User: How does this antibody Fv sit on its target, cellular retinoic acid-binding protein 1 from Pectinidae?

Target: MALDQIKDSLVGKWKMDRSENFEEFLKEVGVNMVLRKLAPLAKPTMNISIEGETIKIITDIAVRREEDFFKLDEVFEKEREGEMFRGCATWEDGKLKITGTPLNSKSKMKAPTIYRERVGDEMLLTMCVSDVVCKRYFKRLE

Starting design: VH: QVQLVQSGAEVKKPGASVKVSCKAFGYTFTSLIIHWVRQAPGQGLEWVGWIVTMFPESNYAQKFQGRVTMTRDTSISTAYMELSRLRSDDTAVYYCARLSLYNSAFRIWGQGTMVTVSS VL: DIQMTQSPSSVSASVGDRVTIACRASESVDDDLNWYQQRPGKAPQLLIYADDNLFSGVPSRFSGSGSGTDFTLTINSLQPEDFATYYCQQSDYNTATFGGGTKLEIK

Reply: It has no reliably predicted placement. All structures and outcomes here are computed, not measured. Numbering is sequential along each chain; binder residues carry VH or VL, and all others are the target's.

User: Does VH p.Thr53Pro/p.Leu101Val bind more tightly or more loosely?

Reply: More tightly, by prediction, so it becomes the working design. A pose emerges, with VH Val101 against Val31, Leu35 and Glu81 and its backbone hydrogen-bonded to Asn32. VH Pro53 only grazes Val63. Either replacement could be responsible.

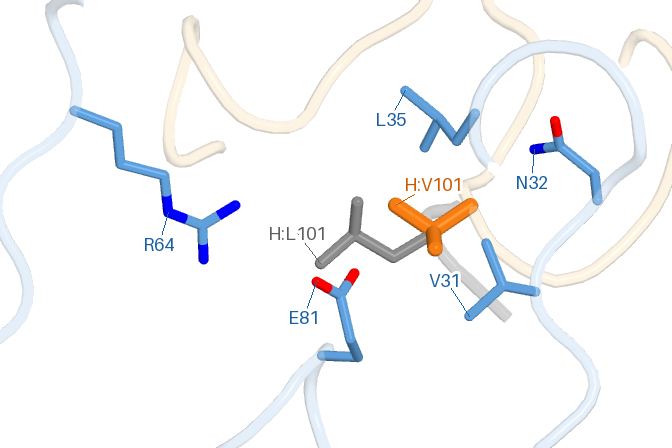
VH p.Leu101Val, old side chain gray and new orange, with target Val31, Asn32, Leu35 and Glu81 in blue. Only one of the repeated predictions is pictured each time, with dashes for its possible hydrogen bonds; the text follows the consensus of the predictions, so the two can differ.

User: Classify VH p.Ser31Asp/p.Tyr102Arg as affinity-enhancing, affinity-reducing or neutral.

Reply: Predicted neutral, so it is set aside. VH Asp31 turns a faint contact with Arg64 into a salt bridge, while VH Arg102 keeps Met109 but loses the tyrosine's contacts with Gly30, Val31 and Glu81. The effects may cancel.

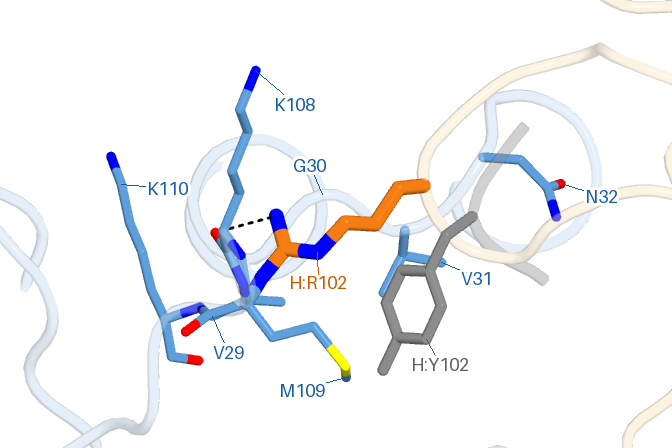
VH p.Tyr102Arg with target Gly30, Val31 and Met109.

User: Should VH p.Tyr102Phe/VL p.Tyr93Trp keep, gain or lose binding?

Reply: It is expected to keep it, and the working design stays. VH Phe102 gives up Gly30 and VL Trp93 gives up Val34, but both retain their other contacts, suggesting that different aromatic rings can serve.

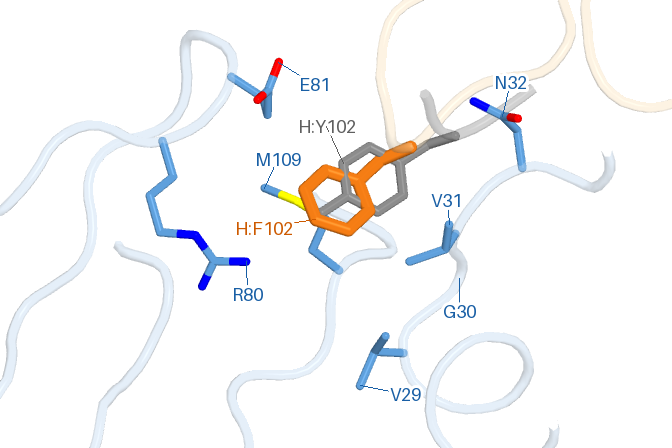
VH p.Tyr102Phe with target Val31, Glu81 and Met109.

User: Would VH p.Ser100Ala/VL p.Ser91Leu/VL p.Asp92Thr compromise the hold?

Reply: Unlikely; the modelled hold tightens, and these replacements carry forward. VH Ala100 preserves the backbone hydrogen bond to Asn32. VL Leu91 and VL Thr92 newly brush Val34, and VL Tyr93 reaches Leu38. Lower polarity may suit this hydrophobic helix.

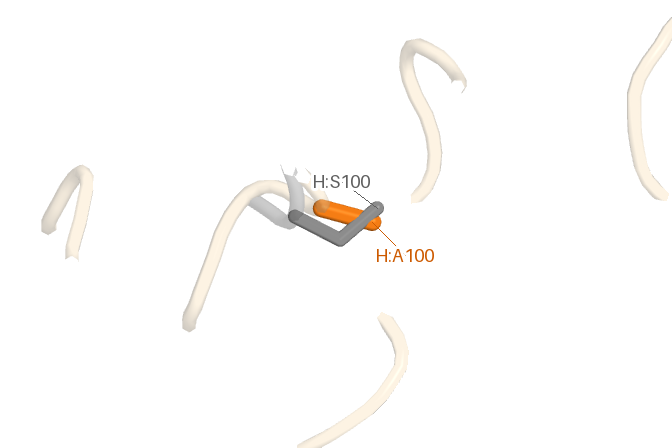
VH p.Ser100Ala, with no target residue near enough to draw.

User: Is VH p.Ile33Val/VH p.Phe55Tyr/VL p.Tyr93Phe tighter or looser?

Reply: Tighter in the prediction, making it the working design. The smaller VH Val33 meets Val34 as well as Leu35, VH Tyr55 stays on Leu38, and VL Phe93 trades Met33 for Val34. Elsewhere, VH Ser31 gains a hydrogen bond to Glu81, VH Val52 meets Leu35, and VH Tyr27 meets Gly82. Together the replacements seem to seat the helix better.

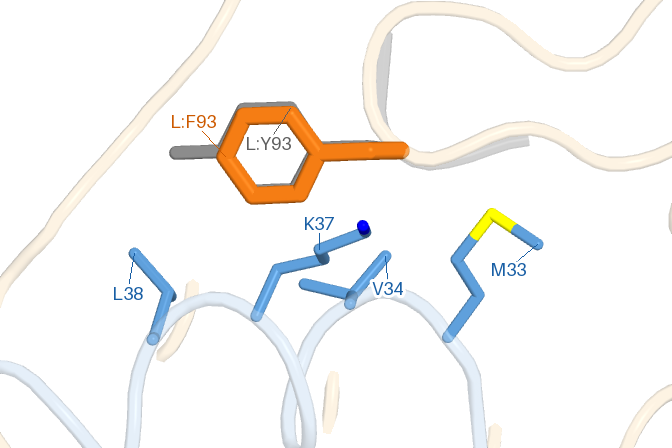
VL p.Tyr93Phe with target Met33, Val34, Lys37 and Leu38.

User: How would you classify VH p.Tyr27Glu/p.Ala105Glu?

Reply: Affinity-enhancing, as computed, and both replacements are kept. The tyrosine's contact with Gly82 disappears, and neither glutamate steadily touches the target, so their own contacts do not explain the gain. Indirectly, VH Ser31 adds a hydrogen bond to Arg64 and VH Tyr55 reaches Ala62.

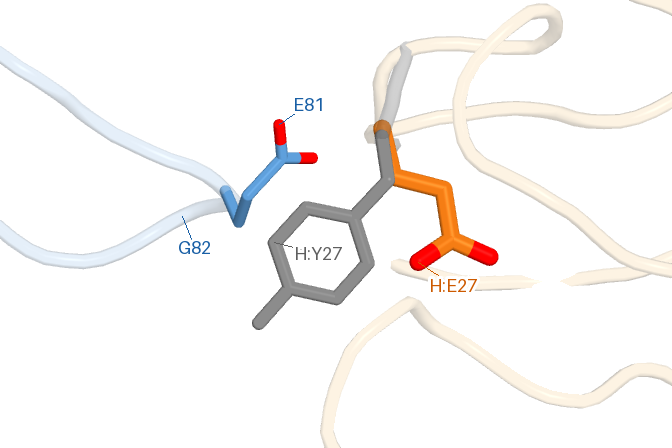
VH p.Tyr27Glu with target Glu81 and Gly82.

User: Does VH p.Thr30Tyr/p.Trp50Met keep, gain or lose binding?

Reply: It is predicted to lose a great deal and is dropped. VH Trp50 lies against Val34 and Leu38, whereas methionine merely skims Val34. VH Tyr30 adds Val63 and VL Asp32 meets Met33, but VH Ser31 loses its bond to Arg64, VH Val52 leaves Leu35, and VL Phe93 leaves Val34. Removing the broad indole ring plausibly unsettles the helix packing.

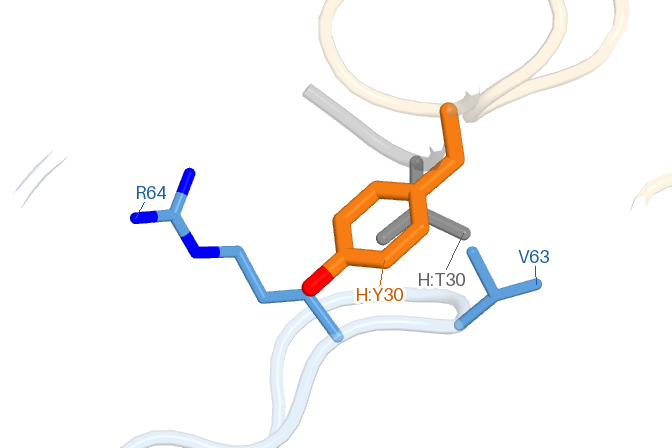
VH p.Thr30Tyr with target Val63 and Arg64.

User: Would VH p.Val52Ala/p.Met54Leu weaken the hold?

Reply: Yes, the predicted hold weakens, so the working design stands. VH Val52 rests on Leu35 and Leu38, while alanine scarcely reaches Leu38. VH Leu54 adds Ile61 and Ala62, but VH Tyr55 loses Ala62. Alanine may be too short to fill the space.

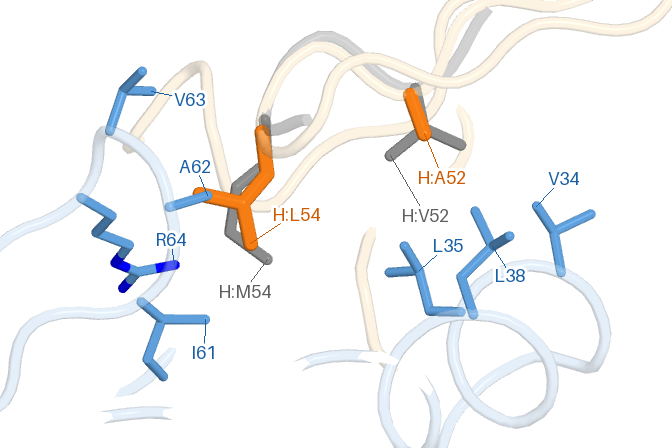
VH p.Val52Ala/p.Met54Leu with target Leu35, Leu38, Ile61, Ala62 and Arg64.

User: Does VH p.Tyr55Asn/VL p.Asp32Thr bind more tightly or more loosely?

Reply: Far more loosely, as modelled, and it is discarded. VH Asn55 hardly touches Leu38, where the ring covers Leu38 and Ala62. VH Ser31 loses its hydrogen bonds and VH Val52 leaves Leu35, though VH Leu99 gains Val34. Glu81 forms a salt bridge with VH Arg98 but also nears the like-charged VH Glu27. VL position 32 has no stable contact either way, so losing the ring is the likelier cause.

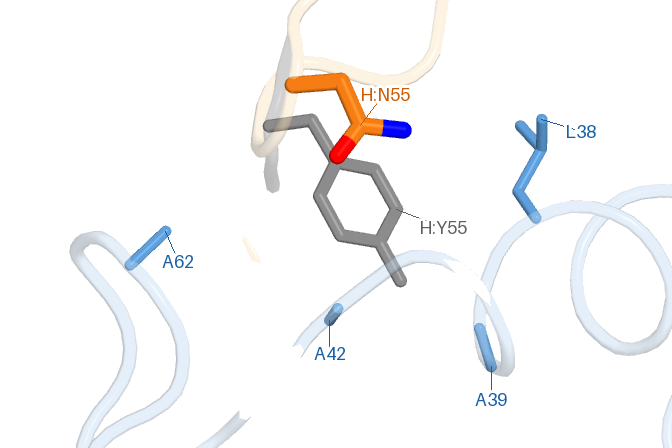
VH p.Tyr55Asn with target Leu38, Ala42 and Ala62.

User: Which class fits VH p.Ser31Asn/p.Val52Leu?

Reply: Strongly affinity-reducing by prediction, so neither replacement stays. Both new residues keep their predecessors' partners, yet VH Val33 loses Leu35 and VH Tyr55 loses Leu38. The extra bulk may push these neighbours off the helix.

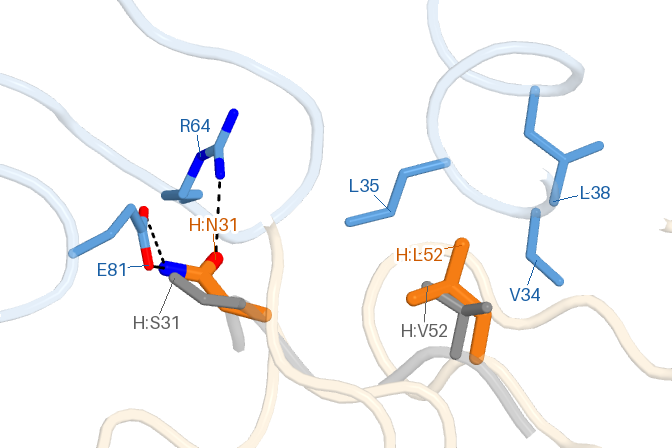
VH p.Ser31Asn/p.Val52Leu with target Leu35, Leu38, Arg64 and Glu81.

User: Is binding kept, gained or lost with VH p.Ser31Asn/p.Val52Phe/p.Tyr55Phe?

Reply: A large loss is expected, leaving the working design unchanged. VH Asn31 touches Arg64 without serine's hydrogen bonds, and VH Val101 loses Val31. VH Phe52 retains Leu35 and Leu38. New contacts, including VH Phe55 with Ala42 and a salt bridge from VH Arg98 to Glu81, do not compensate. Crowding is again plausible.

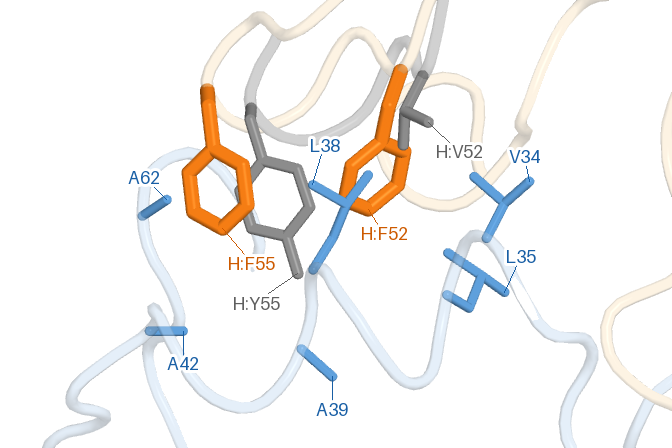
VH p.Val52Phe/p.Tyr55Phe with target Leu35, Leu38, Ala42 and Ala62.

User: Would VH p.Val33Tyr/p.Glu57Met compromise the hold?

Reply: Yes, severely in the prediction, and the mutant is dropped. VH Tyr33 keeps Leu35 but loses Val34, and VH Leu99 leaves Asn32, although VH Met57 adds Leu41 and VL Asp30 forms a salt bridge with Lys27. Tyrosine may be too large beside the helix.

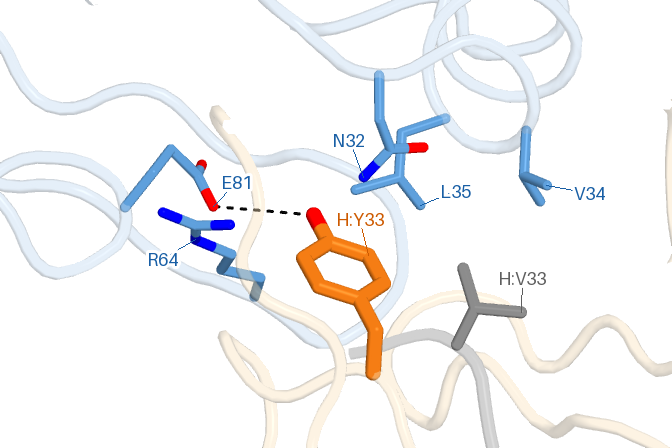
VH p.Val33Tyr with target Asn32, Val34 and Leu35.

User: Is VH p.Thr30Val/p.Glu57Lys tighter or looser?

Reply: Neither; predicted binding is about equal, so it is not adopted. VH Val30 adds Val63, while VH Ser31 loses its bond to Glu81. VH Lys57 lies on Leu38 as glutamate does, suggesting that charge matters little there.

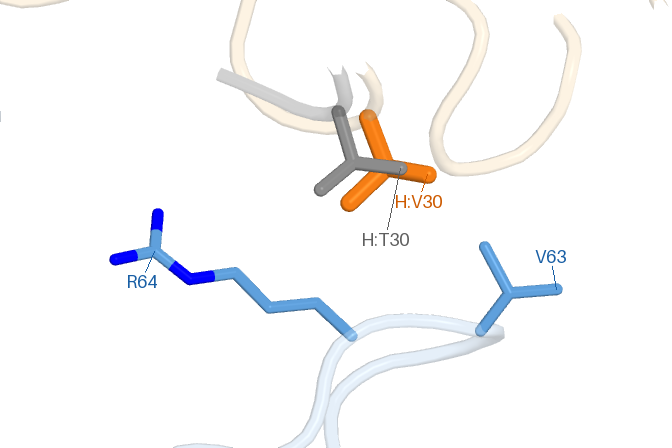
VH p.Thr30Val with target Val63 and Arg64.

User: Classify VH p.Glu57Arg/p.Val101Tyr.

Reply: Neutral, as computed, and the working design stays. VH Arg57 still meets Leu38, and VH Tyr101 reproduces valine's contacts. Its hydrogen bonds to Asn32 use the backbone, which may explain why a much larger side chain is tolerated.

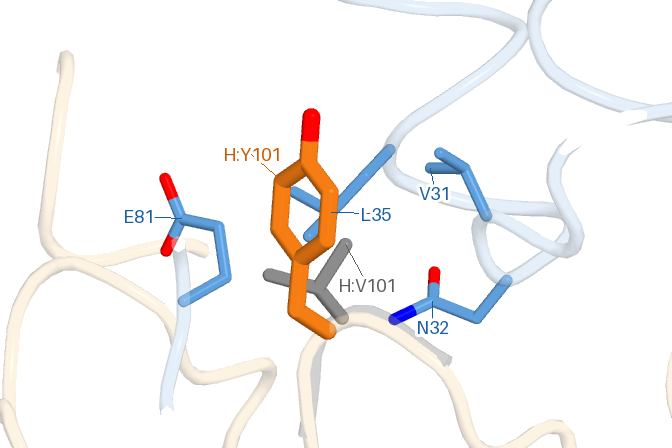
VH p.Val101Tyr with target Val31, Asn32, Leu35 and Glu81.

User: Which design is best overall, and what does this target want?

Reply: The best combines VH p.Tyr27Glu/p.Ile33Val/p.Thr53Pro/p.Phe55Tyr/p.Ser100Ala/p.Leu101Val/p.Ala105Glu with VL p.Ser91Leu/p.Asp92Thr/p.Tyr93Phe. It is predicted to bind far better than the start, with a confidently modelled interface.

Its sequence: VH: QVQLVQSGAEVKKPGASVKVSCKAFGETFTSLVIHWVRQAPGQGLEWVGWIVPMYPESNYAQKFQGRVTMTRDTSISTAYMELSRLRSDDTAVYYCARLAVYNSEFRIWGQGTMVTVSS VL: DIQMTQSPSSVSASVGDRVTIACRASESVDDDLNWYQQRPGKAPQLLIYADDNLFSGVPSRFSGSGSGTDFTLTINSLQPEDFATYYCQQLTFNTATFGGGTKLEIK

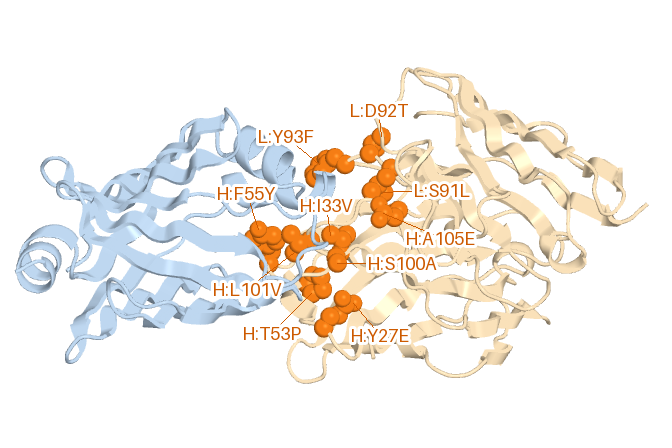
The final complex, target pale blue and binder pale orange, with side chains that differ from the start as orange spheres.

The predictions favor a snug hydrophobic surface against the target helix bearing Val34, Leu35 and Leu38: compact valines at VH 33 and VH 52, and aromatic rings at VH 50, VH 55 and VL 93. Beside it, they favor a small hydrogen-bonding serine at VH 31 for Arg64 and Glu81, and backbone bonds from VH 100, VH 101 and VH 103 to Asn32. Side chains at VH 57, VH 101 and VH 102 appear freer to vary.

Because replacements always come in groups, advice on single positions is inference. The predictions argue against removing the rings at VH 50 or VH 55, placing a bulky residue at VH 33, or shrinking or enlarging VH Val52. They also argue against giving up helix packing for an extra salt bridge.